# Design review: nanobody variants against the SH3 domain of MAGUK p55 subfamily member 2

The target was the SH3 domain of human MAGUK p55 subfamily member 2.

Target sequence: PRQVFVKCHFDYDPARDSLIPCKEAGLRFNAGDLLQIVNQDDANWWQACHVEGGSAGLIPSQLLEEKRK

Starting nanobody, numbered sequentially along the chain: QVQLQESGGGLVQPGGSLRLSCAASGFTFSKDSMYWVRQAPEKGLEWVSTILVIRGAKYYKDSVKGRFTVSRDNAKNTLYLQMNSLKPEDAAQYYCAKPRGGGFYSGGDLDPNLYRGQGTQVTVSS

The two are predicted to dock like this:
Amino acid sequence: PRQVFVKCHFDYDPARDSLIPCKEAGLRFNAGDLLQIVNQDDANWWQACHVEGGSAGLIPSQLLEEKRK
Amino acid sequence: QVQLQESGGGLVQPGGSLRLSCAASGFTFSKDSMYWVRQAPEKGLEWVSTILVIRGAKYYKDSVKGRFTVSRDNAKNTLYLQMNSLKPEDAAQYYCAKPRGGGFYSGGDLDPNLYRGQGTQVTVSS
Repeated sequence: PRQVFVKCHFDYDPARDSLIPCKEAGLRFNAGDLLQIVNQDDANWWQACHVEGGSAGLIPSQLLEEKRK
Repeated sequence: QVQLQESGGGLVQPGGSLRLSCAASGFTFSKDSMYWVRQAPEKGLEWVSTILVIRGAKYYKDSVKGRFTVSRDNAKNTLYLQMNSLKPEDAAQYYCAKPRGGGFYSGGDLDPNLYRGQGTQVTVSS
């Protein structure tokens, strides 16, 4: 299967992230949310969306990589 | 070690154009997001533009949208910023930059979280 899903264990607020390219491009999530990862080509920023729907946004890859290890 | 070297700055009149270049080495350029940031006198470091690997997705500070275009050439390990319709408020030292790492952020300055070069000066005067 080509779909990748993660359950978030931390909150992420793009408005508080100094490195996100644009606050509006980010995807805010809370612990317990389910996200679908739709693109992982960039080493720093993955695209994801909430499984309930909505537009895809950027999330920091390092947070999710540490959780998957 | 990450090395970034900016060039292409100069003096232009309002409405003029410049193309900045950034030669990159010491990392896998084709897999990394790249940033342009700038700093004017008496101001902090300001984000200008980002280009991602994800199909070349490009993001711009609102005040430069429609005037600036970021691009990259992975074969040459080079990042570009085409600046058109330049305004006096665009005058600054321009830096290309990359994240020191993605991941968990709880706030902080751009400076501690980025690798950047020495910069190139853009001056806009009539």

Every structure and binding outcome described here was computationally predicted, not measured.

## 1. Y59I/G102N

For Y59I/G102N, predicted binding was far lower than for the starting design, which remained the current lead. In the binder's CDR2, Y59 had rested against target P21, C22, A25 and L58, while G102 in CDR3 had only grazed target Q62. The candidate could not be placed reliably. Losing a broad aromatic surface was a plausible cause, but neither mutation was tested alone.

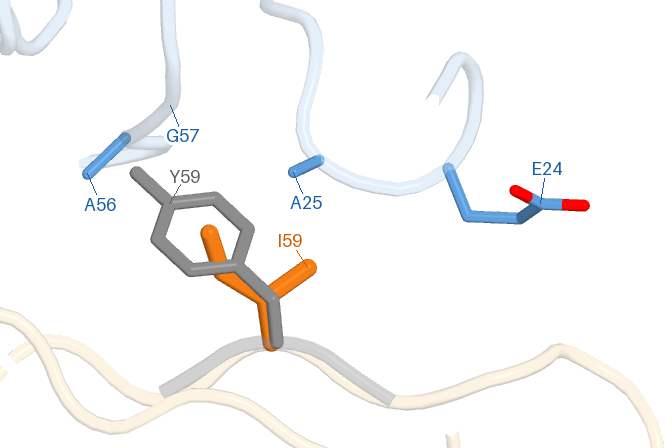
Y59I near target E24, A25, A56 and G57, with the old binder overlaid on the new pose (old side chain gray, new orange, target residues blue). Throughout, dashed lines are the polar contacts of just the one model drawn; the description keeps to bonds found in a majority of the models.

## 2. V53K

In the presence of V53K, modelled binding appeared greatly diminished. V53 in CDR2 had lain against target D41 and D42, with its backbone hydrogen-bonded to D42. Lysine might seem suited to these acidic neighbors, yet no dependable pose emerged, suggesting that its long, charged side chain was hard to accommodate.

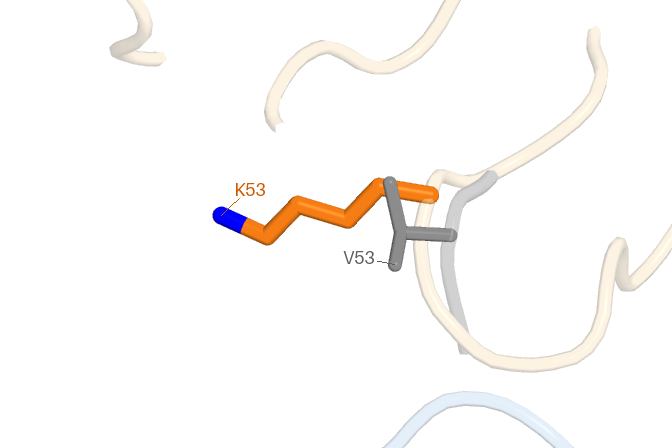
V53K, with the old binder overlaid on the new pose and no target residue near enough to draw.

## 3. S33A

The predicted call on S33A was worse. S33 in CDR1 had hydrogen-bonded to target D42 and N44 through its side chain, and to D42 through its backbone. Alanine gave no trustworthy pose, probably because it lacked the hydroxyl that served this polar loop.

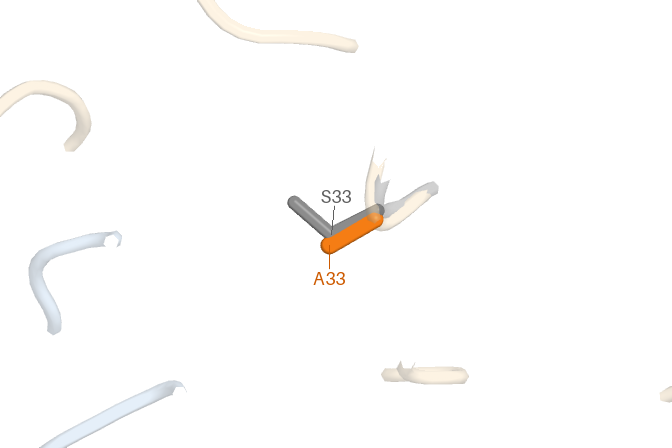
S33A, with the old binder overlaid on the new pose and no target residue within drawing range.

## 4. G102T/L110Y

G102T/L110Y seemed to diminish predicted affinity. Both CDR3 positions had been peripheral, with G102 brushing target Q62 and L110 brushing target S18 and L19. The new placement was uncertain, and such light contacts did not explain the loss.

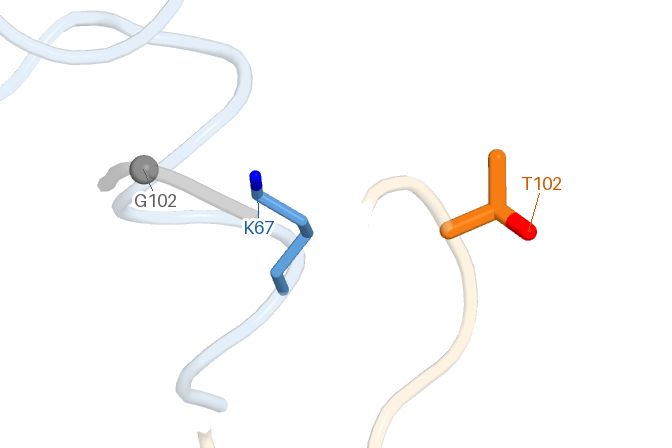
G102T near target K67, with the old binder overlaid on the new pose.

## 5. I54L/L110S

Where I54L/L110S was made, computed affinity fell. I54 in CDR2 had leaned on target N39 and D42, and L110 had skimmed target S18 and L19. With no reliable pose, the altered branching at 54 and the lost hydrophobic bulk at 110 both remained possible causes.

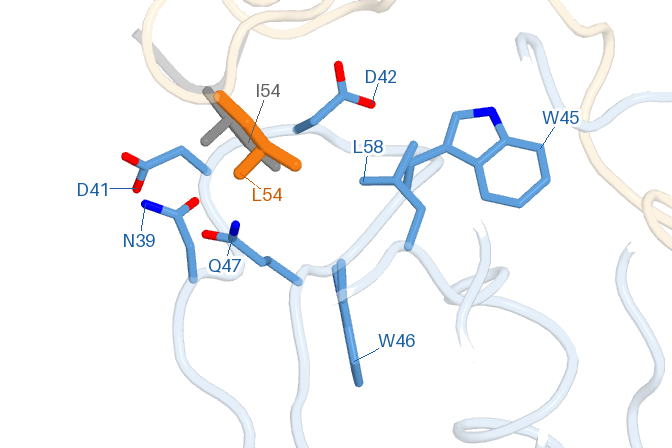
I54L among target N39, D41, D42, W45, Q47 and L58.

## 6. D32N/N113L

The D32N/N113L candidate was predicted to bind more tightly than the starting design and became the current lead. In CDR1, D32 had hydrogen-bonded to target N44, whereas N32 only grazed target D42, A43 and N44. Neighboring binder S33 lost its side-chain hydrogen bond to target D42 but gained packing and a backbone hydrogen bond with N44.

In CDR3, L113 lay against target L19 as the asparagine had, now joined by binder Y35. Leucine plausibly suited this nonpolar partner better, although the two mutations' contributions could not be separated.

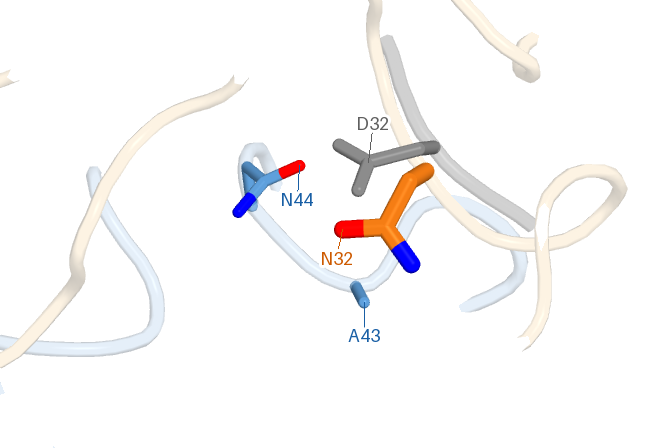
D32N beside target A43 and N44.

## 7. S106D

For S106D, predicted binding was steady, and the mutation was not kept. S106 in CDR3 had lightly contacted target R16 and S18. Aspartate settled against R16 and formed a salt bridge, while binder G107 gained a backbone hydrogen bond to the same arginine. The charge pair may only have repaid the cost of shedding water.

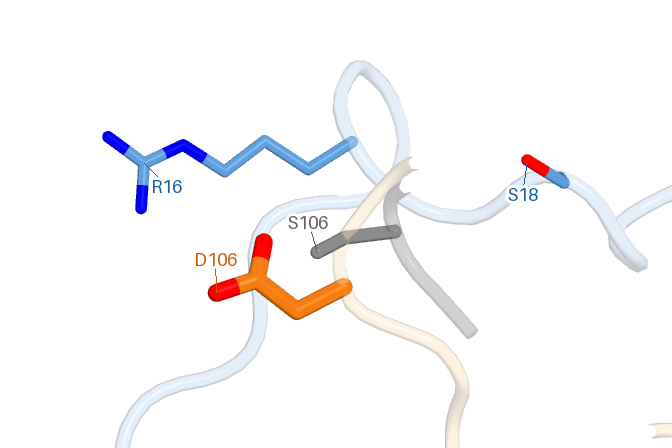
S106D beside target R16 and S18.

## 8. I54H/Y59V

With I54H/Y59V present, modelled binding appeared sharply diminished. In the current lead, I54 had met target N39 and D42, and Y59 had covered target P21 and C22. No credible pose remained. As in candidate 1, a large loss accompanied removal of the tyrosine ring, but a second mutation again clouded the cause.

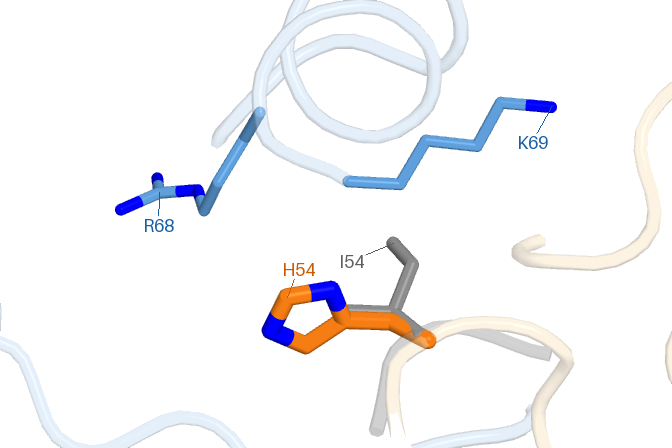
I54H near target R68 and K69, with the old binder overlaid on the new pose.

## 9. G101P/F104Y

The predicted call on G101P/F104Y was no real difference, so the current lead stood. Position 101 in CDR3 stayed in marginal contact with target Q62. Y104 kept the phenylalanine's contacts with target Y12 and L63 and also reached D17. Binder S106 and G107 gained hydrogen bonds around target R16 and S18, without evident benefit.

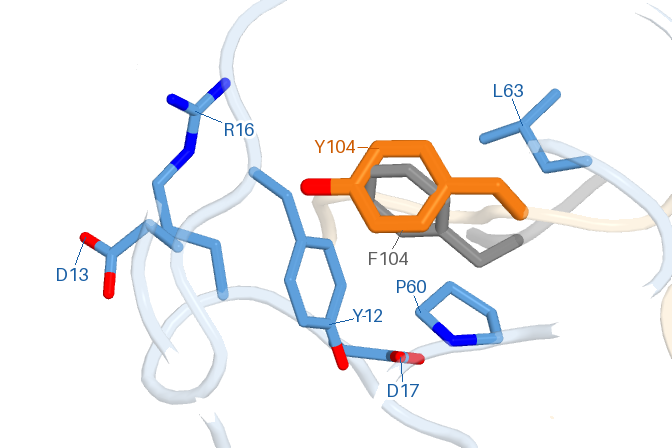
F104Y among target Y12, D13, R16, D17, P60 and L63.

## 10. A57I

A57I seemed to enhance predicted affinity slightly and was carried forward. Neither residue at this CDR2 position made a persistent target contact. Elsewhere, binder Y105 came to rest on target R16, and binder L113 replaced L110 against target S18. Any benefit was presumably indirect, since local contacts did not explain it.

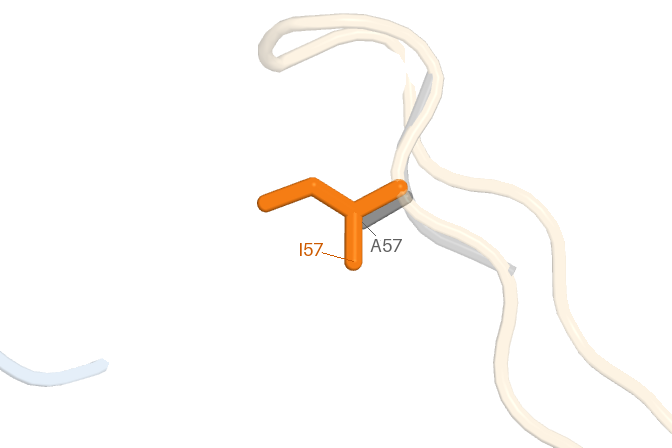
A57I, with no target residue close enough to show.

## 11. G107D

Where G107D was made, computed affinity probably slipped. G107 in CDR3 had scarcely reached target S18, and aspartate formed a salt bridge with target R16. Binder S106 and L110 gained contacts with target S18, but binder L113 lost its packing there, as did S33 against target N44. Losing glycine's flexibility may have outweighed the charge pairing.

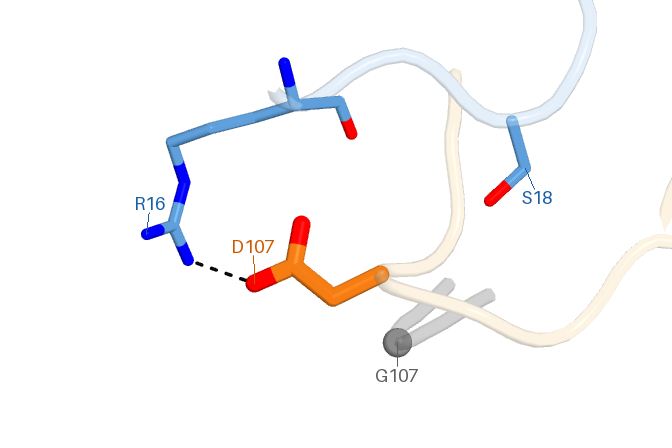
G107D beside target R16 and S18.

## 12. G101P/G103A

The G101P/G103A candidate was predicted to bind about as tightly as the current lead and was set aside. These CDR3 positions remained at the fringes of target Q62 and L19, respectively. Binder F104 and Y105 gained contacts around target P60, S61 and L63. Perhaps offsetting this, binder Y35 and P99 drew away from target L19, and S33 lost its backbone hydrogen bond to target D42.

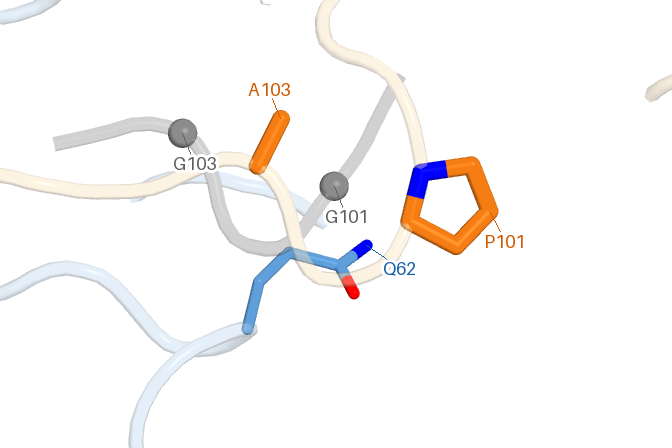
G101P/G103A with target Q62.

## 13. G102T/G108Y

For G102T/G108Y, predicted binding was slightly lower. In CDR3, G102 had brushed target Q62 and E66, and threonine brushed only E66. Y108 kept glycine's backbone hydrogen bond to target S18, but its ring added no contact. Binder Y105 gained packing against target L19, P60 and L63, which may not have repaid the contacts lost by binder S33 and I54 at target D42, and by F104 at target L63.

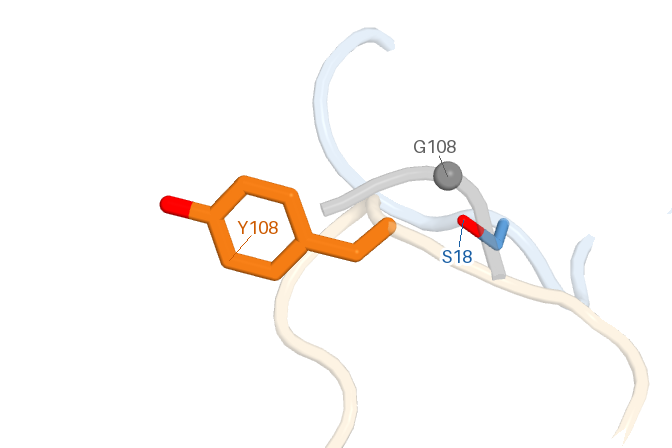
G108Y beside target S18.

## 14. V53A/G101P

In the presence of V53A/G101P, modelled binding appeared enhanced, and this candidate became the current lead. A53 gave up valine's contact with target D41 but kept the packing and backbone hydrogen bond at D42, which binder L52 now also reached. Position 101 still only grazed target Q62. Binder F104 shifted from target L63 to N44 and W45, while binder Y35 and P99 lost packing against target L19.

A smaller residue at 53 may have let CDR2 settle closer, consistent with the lysine result. G101P had appeared in two neutral pairs, but neither mutation was tested alone, so the gain belonged to the combination.

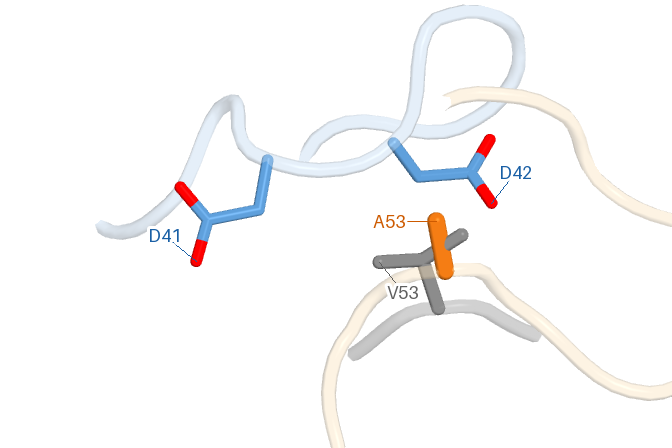
V53A beside target D41 and D42.

## 15. F104Y/Y105G

The predicted call on F104Y/Y105G was slightly worse. Y104 retained contacts with target L19, N44, W45, P60 and Q62, adding L63 and a hydrogen bond to N44. Binder Y105 had spread across target D11, Y12, D13, R16 and D17, hydrogen-bonding to D13, R16 and D17. Glycine preserved only the backbone bond to D17. Gains at 104 might have cushioned the loss of that ring, though the effects were not separated.

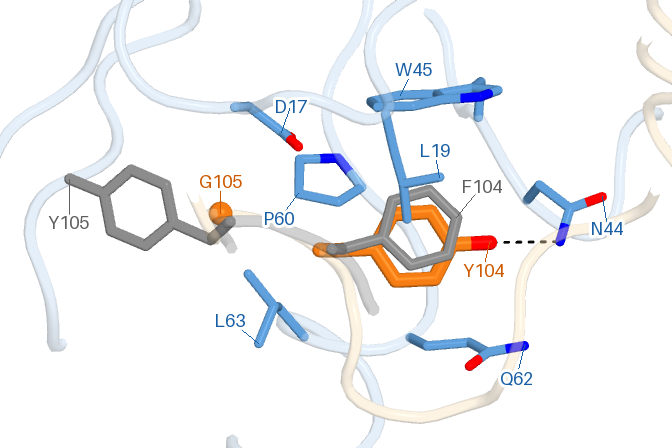
F104Y/Y105G among target D17, L19, N44, W45, P60, Q62 and L63.

## 16. T50S/L52W

T50S/L52W seemed to diminish predicted affinity severely. In CDR2, T50 had sat against target P21, and L52 had nestled among target D42, W45 and L58. The candidate had no convincing placement. Tryptophan may have overfilled the leucine's space, serine may have weakened the proline contact by lacking a methyl group, or both.

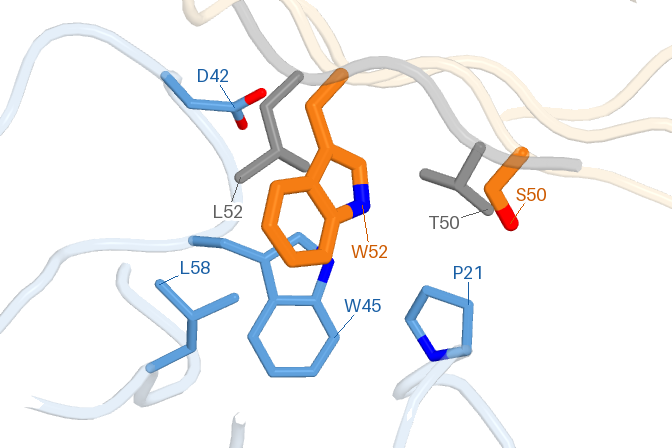
T50S/L52W among target P21, D42, W45 and L58.

## 17. I57Y

Where I57Y was made, computed affinity was preserved, and isoleucine stayed in the current lead. Tyrosine turned a faint contact with target Q47 into a hydrogen bond, and binder P99 regained target L19. However, binder I54 lost its packing against Q47 and Y59 against target L58, suggesting an even trade.

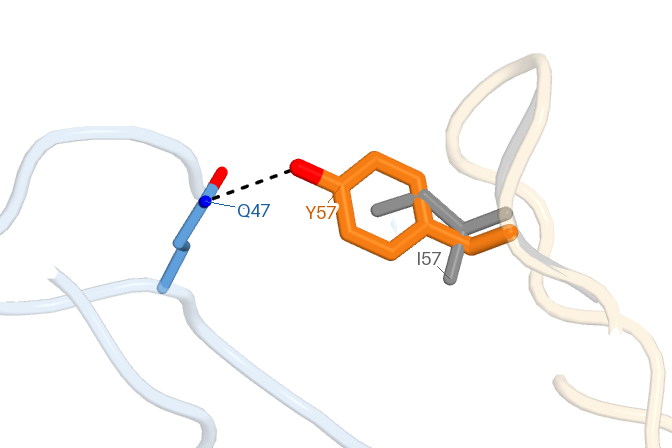
I57Y beside target Q47.

## 18. P99Q/G107Q

The P99Q/G107Q candidate was predicted to bind more loosely than the current lead. In CDR3, Q99 kept proline's contact with target N44 and added L19, while Q107 pressed against target R16, which glycine had only skimmed. However, hydrogen bonds from binder S33 to target N44 and from binder G102 to target Q62 disappeared, and F104 exchanged target L19 for L63. Replacing proline and glycine, both with distinctive backbone preferences, may have disturbed the loop's shape.

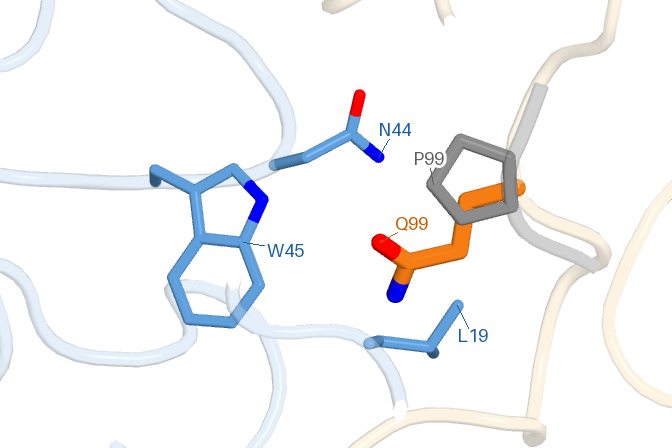
P99Q beside target L19, N44 and W45.

## Final design and guidance

Candidate 14 was the best of the series, carrying D32N/V53A/A57I/G101P/N113L. It was predicted to bind far better than the starting design, with moderate confidence in its modelled interface.

Final sequence: QVQLQESGGGLVQPGGSLRLSCAASGFTFSKNSMYWVRQAPEKGLEWVSTILAIRGIKYYKDSVKGRFTVSRDNAKNTLYLQMNSLKPEDAAQYYCAKPRPGGFYSGGDLDPLLYRGQGTQVTVSS

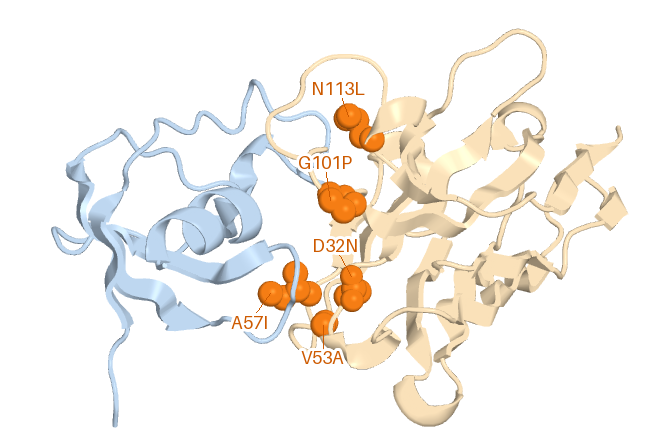
The final complex, with the target pale blue, the binder pale orange and side chains that differ from the start as orange spheres.

The predictions favored nonpolar and aromatic surfaces over the target's hydrophobic residues. Binder W47, T50 and Y59 surrounded target P21, binder L52 met target W45 and L58, and binder L113 and L114 covered target L19. Polar anchors complemented these: the hydroxyl of binder S33 bonded to target D42 and N44, the K31 backbone to target A43, and binder Y35 to target W45 and the L19 backbone.

In CDR3, the favored design placed an aromatic ring at 104 against target W45 and P60, and tyrosine at 105 along the target loop from D11 to D17, while retaining P99 and G107. In CDR2, it had a small residue at 53 and isoleucine at 54, with either isoleucine or tyrosine acceptable at 57.

The predictions argued against lysine at 53 and against removing the hydroxyl at 33. Less directly, through paired mutations, they disfavored shrinking Y59, replacing I54 or enlarging L52. Added salt bridges to target R16 brought no predicted gain, so preserving the CDR1 and CDR2 fit looked more valuable than adding contacts at the edge.